Student: The target is a SnoaL-like domain-containing protein from Myxococcota. Its site is a hydrophobic surface of strands and helices, bordered by loops and charged residues.

Target: MTTDPKSIALAYIDACGRKDLDAVAPLLAQDMRFVGPGNTLTGSKPYLAVLRRLGPVWERSDVKKVFTDGADVCVIYDFVTPTAGSVPIVEWLRVAGGRIVSVTLFFDRVAFKPASDELARRAGS

Starting minibinder: SEEELTEEERAMLREMQKQLPDVIKEIREDEELEGFSEEEIEQVIQITKWFLQFIFAMQVLANRRQ

Predicted complex (target, then binder):
């Protein structure tokens, strides 16, 4: 179908926001890599397993801006929670052969420090 | 920094965290992960926990903006 990196990346963001993993799966390279703060994951099947567990807690993603440079797509969006609040996210995708080969997630963690500190204390117990 | 979360926010975090054991069980029972090594399954678990904790924190932040 389409191999345009921008179109593939936006289709991926849209499918995730709709929680339609059947639409997400064909957009991912089998050996794709996810890179988050402090964590990496390889493979579309493990990544889809992660995404399946996030559906109940994700309301939608409101795209604000998209930048492209060849195979690279940078999407700036607001992650919207069920309570109507939002937090800005930057997601860097690389596309090859009409499929996403990597997803890298960036966000400001300072605003989450009170909650992340509380979660860390509970993890220690 | 212990006074930076309200009691309501702590209660929200406690309720969200109660879901983690069931989520981990679902991952270990996921047929799409059949044949994966224990190390690979553990990676899925750790990334999922990281995402959920991030989302929990975002929901707490979102409530403060209302």
């Amino acid at each position: 179908m389409t191999t345009d990196p921008k179109s593939i990346a936006l289709a991926y963001i849209d499918a995730c926001g709709r929680k339609d993993l059947d639409a997400v799966a064909p957009l991912l390279a089998q050996d794709m890599r996810f890179v988050g703060p402090g964590n990496t994951l390889t493979g579309s099947k493990p990544y889809l397993a992660v995404l399946r567990r996030l559906g109940p807690v994700w309301e939608r993603s409101d795209v604000k801006k998209v930048f492209t440079d060849g195979a690279d797509v940078c999407v700036i969006y607001d992650f919207v929670t069920p309570t109507a609040g939002s937090v800005p996210i930057v997601e860097w995708l690389r596309v090859a052969g009409g499929r996403i080969v990597s997803v890298t997630l960036f966000f400001d963690r300072v605003a989450f420090k009170p909650a992340s500190d509380e979660l860390a204390r509970r993890a220690g117990s | 920094s212990e006074e930076e979360l309200t009691e309501e926010e702590r209660a929200m975090l406690r309720e969200m965290q109660k879901q983690l054991p069931d989520v981990i069980k679902e991952i270990r029972e996921d047929e799409e992960l059949e044949g994966f090594s224990e190390e690979e399954i553990e990676q899925v678990i750790q990334i999922t926990k990281w995402f959920l904790q991030f989302i929990f924190a975002m929901q707490v932040l979102a409530n403060r903006r209302q």

Tutor: The binder's second helix lies across that surface, while its first meets the edges. All structures and binding effects here are predicted, not measured. Mutated residues are the binder's, and the partners they touch are the target's.

Student: What do Glu4Tyr and Leu13Gln do? Loop residue Glu4 has no steady partner, and Leu13, in the first helix, rests against Glu118 and Leu119.

Tutor: Predicted affinity is lower. Tyr4 finds no partner either, while Gln13 touches Leu119 and Arg122. A polar amide may suit Leu119 less than leucine does.

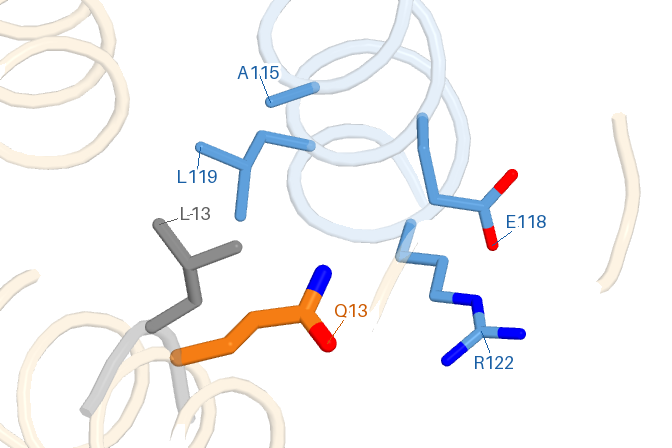
Leu13Gln near target Glu118, Leu119 and Arg122, with the old side chain gray, the new orange and target residues blue. These views use one predicted model apiece and draw its polar contacts as dashes; the text counts only contacts that most of the models share.

Student: And Leu13Ala with Val44Ile, in the second helix beside target Pro46?

Tutor: This variant is a poorer predicted binder. Ile44 still meets Pro46, but Ala13 loses contact, probably because it is too short.

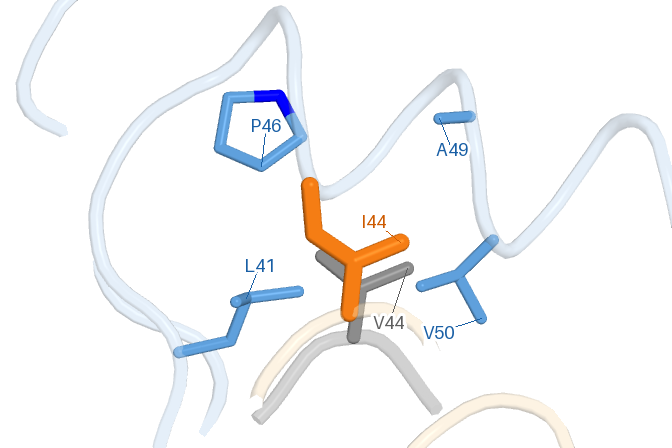
Val44Ile among target Leu41, Pro46, Ala49 and Val50.

Student: In the second helix, Trp50 touches Pro37 and Phe107, and Phe54 touches Ile89, Phe107 and Phe112. What about Trp50Phe with Phe54Met?

Tutor: Predicted affinity is higher, and this becomes the parent sequence. Phe50 keeps its partners and adds Arg109, while Met54 retains Phe107 and Phe112. Binder Gln59 also gains a hydrogen bond to Thr83. A smaller ring and a flexible chain may seat the helix better, though neither mutation can be credited alone.

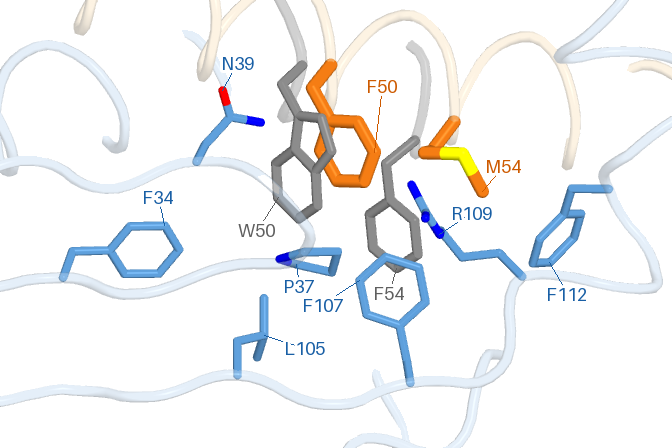
Trp50Phe and Phe54Met near target Pro37, Phe107, Arg109 and Phe112.

Student: How about Arg10Phe and Gln53Glu? Arg10 lies against Glu118, and Gln53 against Leu119.

Tutor: The pair is predicted to be neutral, so the parent sequence stays. Phe10 meets Leu119 and Arg122, while Glu53 only grazes Ser116. A new salt bridge from binder Glu7 to Arg122 may offset lost packing.

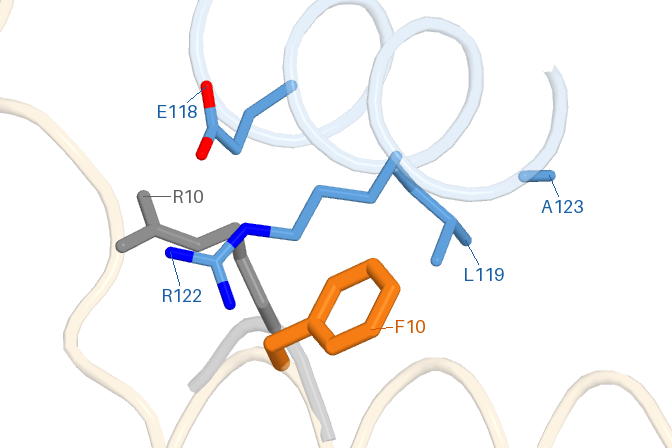
Arg10Phe near target Glu118, Leu119 and Arg122.

Student: Gln43 brushes Thr40 and Leu41, and Ala62 touches Ala84. What happens with Gln43Asn and Ala62Met?

Tutor: Predicted affinity is about the same, and neither is kept. Asn43 hydrogen-bonds to Thr40's backbone and Met62 stays on Ala84, but binder Ile47 and Met58 lose some packing, perhaps cancelling any gain.

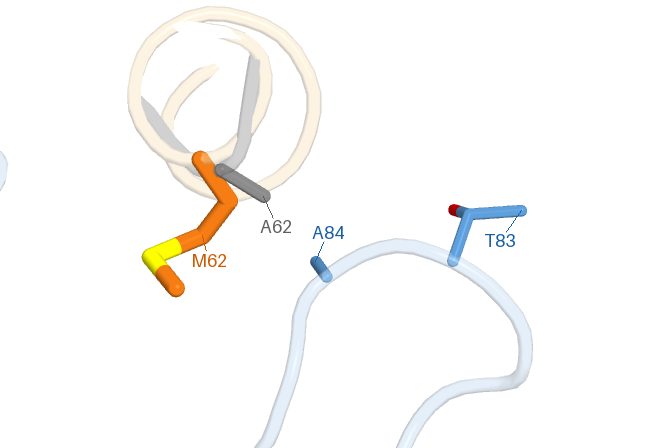
Ala62Met beside target Thr83 and Ala84.

Student: And Ala62Lys with Glu32Asp? Glu32, in the connecting loop, only skims Lys45 and Arg52.

Tutor: This is a better predicted binder and the new parent sequence. Asp32 forms a salt bridge with Arg52, and Lys62 hydrogen-bonds to Thr83's backbone. Either could help secure an edge of the interface.

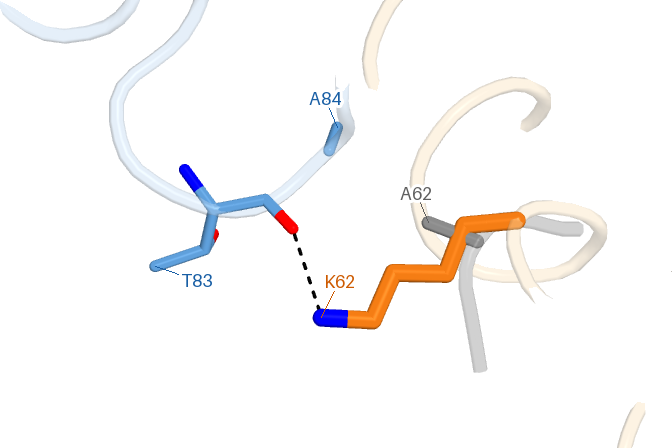
Ala62Lys beside target Thr83 and Ala84.

Student: Phe36 sits against Lys45 and Pro46, and Thr48 against Arg53. What of Phe36Tyr with Thr48Val?

Tutor: They are predicted to be neutral and are not carried forward. Both keep their partners, and Val48 adds Val50. Similar shapes probably preserve the fit.

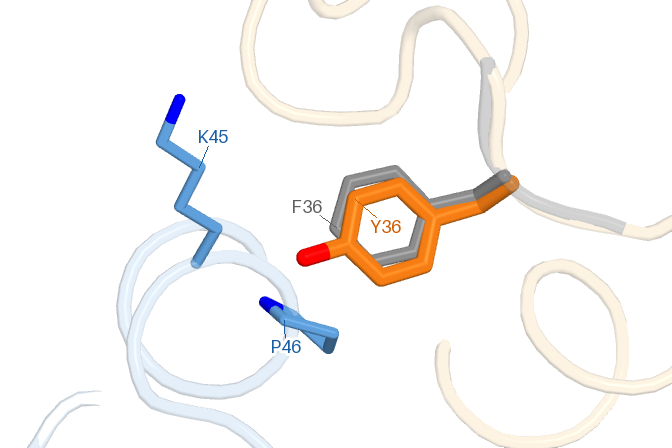
Phe36Tyr beside target Lys45 and Pro46.

Student: What about Glu4Asp and Gln17Lys? Glu4 now grazes Pro114, and Gln17, in the first helix, touches Leu119.

Tutor: Together they are predicted to be deleterious. Asp4 has no steady partner, while Lys17 adds hydrogen bonds to the backbone of Leu119 and Arg121. The contacts don't readily explain this, though nearby target arginines might disfavor lysine.

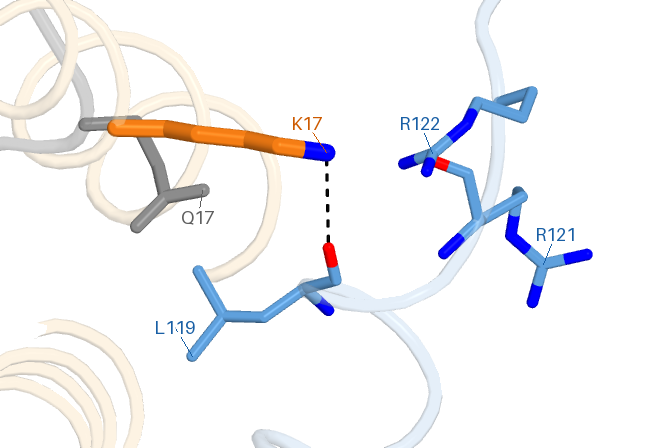
Gln17Lys near target Leu119, Arg121 and Arg122.

Student: Leu13 contacts Ala115, Glu118 and Leu119, while Met58 nestles among Thr81, Ala84, Ser86, Val87 and Phe112. How do Leu13Tyr and Met58His fare?

Tutor: Predicted affinity is lower. Tyr13 keeps only Leu119, and His58 only Ala84 and Val87. Rigid, more polar rings may follow these surfaces less well.

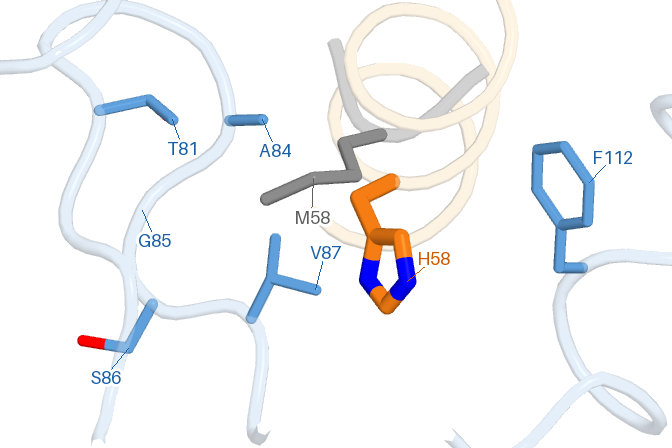
Met58His among target Thr81, Ala84, Val87 and Phe112.

Student: And Arg10Lys with Leu61Asp? Arg10 now forms a salt bridge with Glu118, close to target Arg121, and Leu61 leans on Phe112.

Tutor: That gives a poorer predicted binder. Lys10 touches Glu118 without the bridge, and Asp61 leaves Phe112. Losing either the charge pairing or the hydrophobic cover could be responsible.

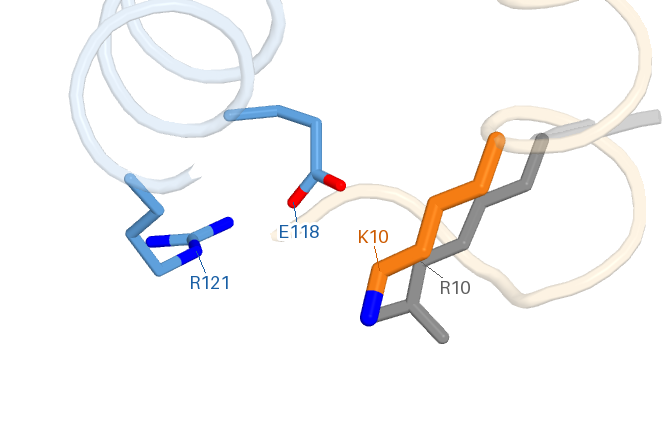
Arg10Lys near target Glu118 and Arg121.

Student: What if Leu61Val comes with Glu26Ile, where the glutamate just brushes Arg53?

Tutor: The combination is predicted to be deleterious. Ile26 has no steady contact, and Val61 still meets Phe112. Shorter valine may cover that ring less well, but contacts also shift around Arg53, so the cause is unclear.

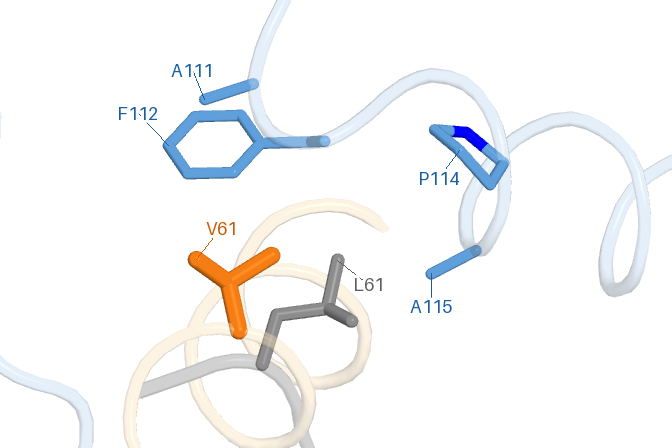
Leu61Val near target Ala111, Phe112 and Ala115.

Student: Ile27 rests on Arg53, and Gln59 hydrogen-bonds to Thr83 and Ala84's backbone. What do Ile27Glu and Gln59Asn do?

Tutor: They lower predicted affinity. Glu27 gains a salt bridge with Arg53, but binder Asp30 loses its own. Asn59 makes only glancing contact, apparently too short for glutamine's hydrogen bonds.

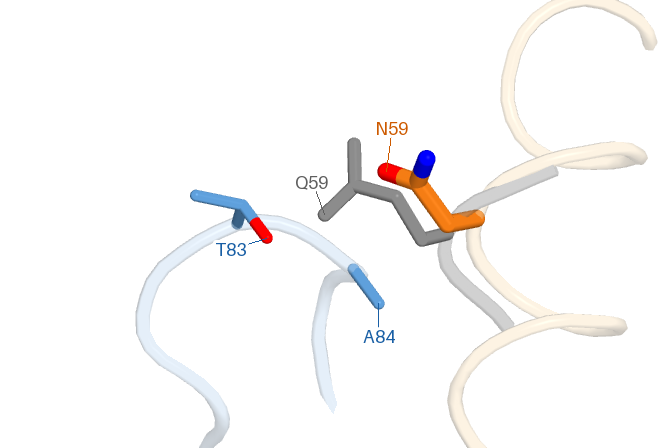
Gln59Asn beside target Thr83 and Ala84.

Student: How about Arg10Lys with Gln17Ile, at the positions facing Glu118 and Leu119?

Tutor: Predicted affinity is much lower. Lys10 has no steady partner, while Ile17 touches Leu119 and Arg122. The missing salt bridge may contribute, as may isoleucine's branched shape.

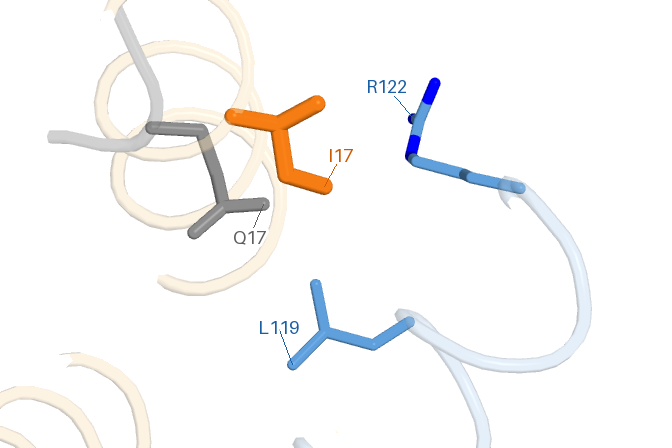
Gln17Ile near target Leu119 and Arg122.

Student: And Gln17Trp with Arg65Glu? Arg65, near the second helix's end, hydrogen-bonds to Ala84's backbone.

Tutor: This is a far poorer predicted binder. Trp17 spreads over Leu119, Arg122 and Ala123, but Glu65 loses contact and binder Lys62 loses its bond to Thr83. Glutamate cannot donate arginine's hydrogen bond, which may loosen this end.

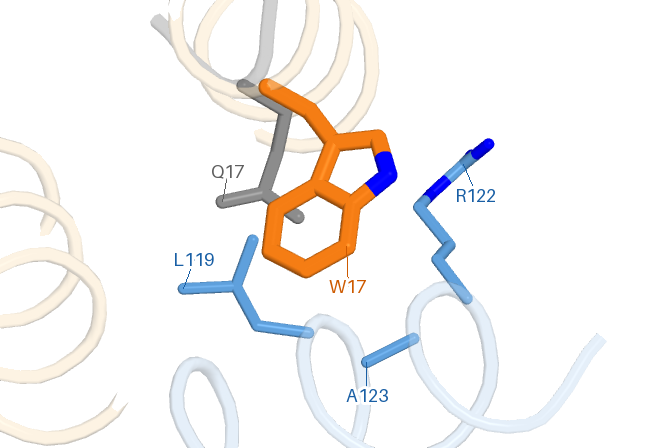
Gln17Trp near target Leu119, Arg122 and Ala123.

Student: What about Gln17Arg with Ala57Gly, where the alanine touches Phe112?

Tutor: The pair is predicted to be strongly deleterious. Arg17 hydrogen-bonds to Leu119's backbone and meets Arg122, while Gly57 scarcely reaches Phe112. Glycine may weaken both packing and helix, and the neighboring arginines may repel.

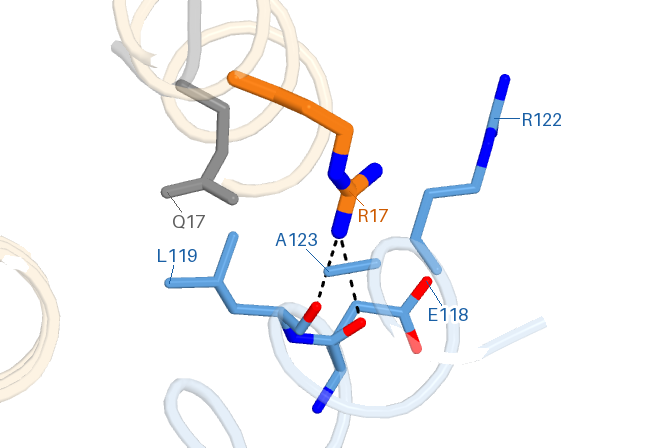
Gln17Arg near target Glu118, Leu119 and Arg122.

Student: Ile47 sits among Phe34, Asn39, Leu41 and Val50. What happens with Ile47His plus Arg10His, at the bridge to Glu118?

Tutor: Predicted affinity is far lower. His47 hydrogen-bonds to Asn39 but loses Leu41, and His10 only grazes Glu118. That bond probably cannot repay a lost salt bridge and a polar ring in a hydrophobic patch.

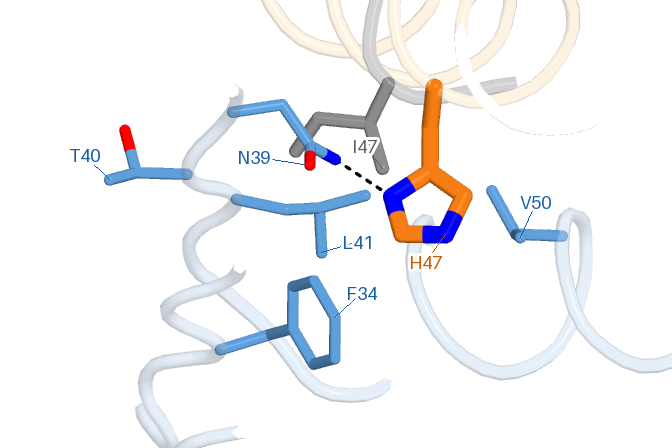
Ile47His among target Phe34, Asn39, Leu41 and Val50.

Student: And Thr48Val, beside target Arg53, with Gln59Met, where glutamine bonds to Thr83 and Ala84?

Tutor: The variant is a poorer predicted binder. Val48 again adds Val50, and Met59 touches Ala84 without hydrogen bonds. Since Thr48Val also appears in a neutral pair, Gln59Met is the likelier cause.

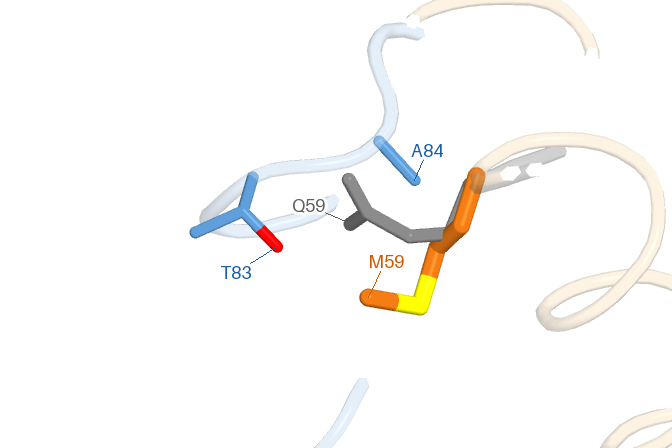
Gln59Met beside target Thr83 and Ala84.

Student: Which design is best overall?

Tutor: The parent sequence carrying Glu32Asp, Trp50Phe, Phe54Met and Ala62Lys. It is a far better predicted binder than the start, with a confidently modelled interface.

Final sequence: SEEELTEEERAMLREMQKQLPDVIKEIREDEDLEGFSEEEIEQVIQITKFFLQMIFAMQVLKNRRQ

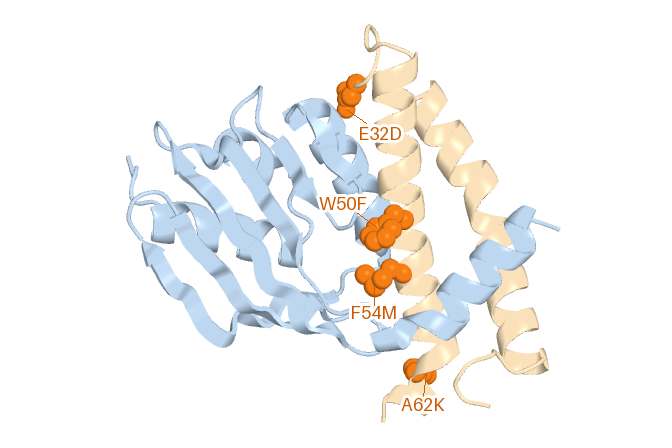
The final complex, with the target pale blue, the binder pale orange and the changed side chains as orange spheres.

Student: So what does this target want from a binder?

Tutor: The predictions favor a hydrophobic helix face. Binder Ile47 and Phe51 cover the area around Phe34, Phe50 and Met54 meet Phe107, and Ala57, Met58 and Leu61 surround Phe112. On the first helix, they favor Leu13 and Gln17 against Leu119.

At the edges, they favor polar side chains of suitable reach: Arg10 for Glu118, Asp30 and Asp32 for the Arg52 and Arg53 patch, and the donors Gln59, Lys62 and Arg65 for the loop at Thr83 and Ala84.

They disfavor putting polar residues or glycine into the hydrophobic face, or removing those edge bonds, even when contacts appear elsewhere. Because the mutations come in pairs, each single-position preference remains an inference.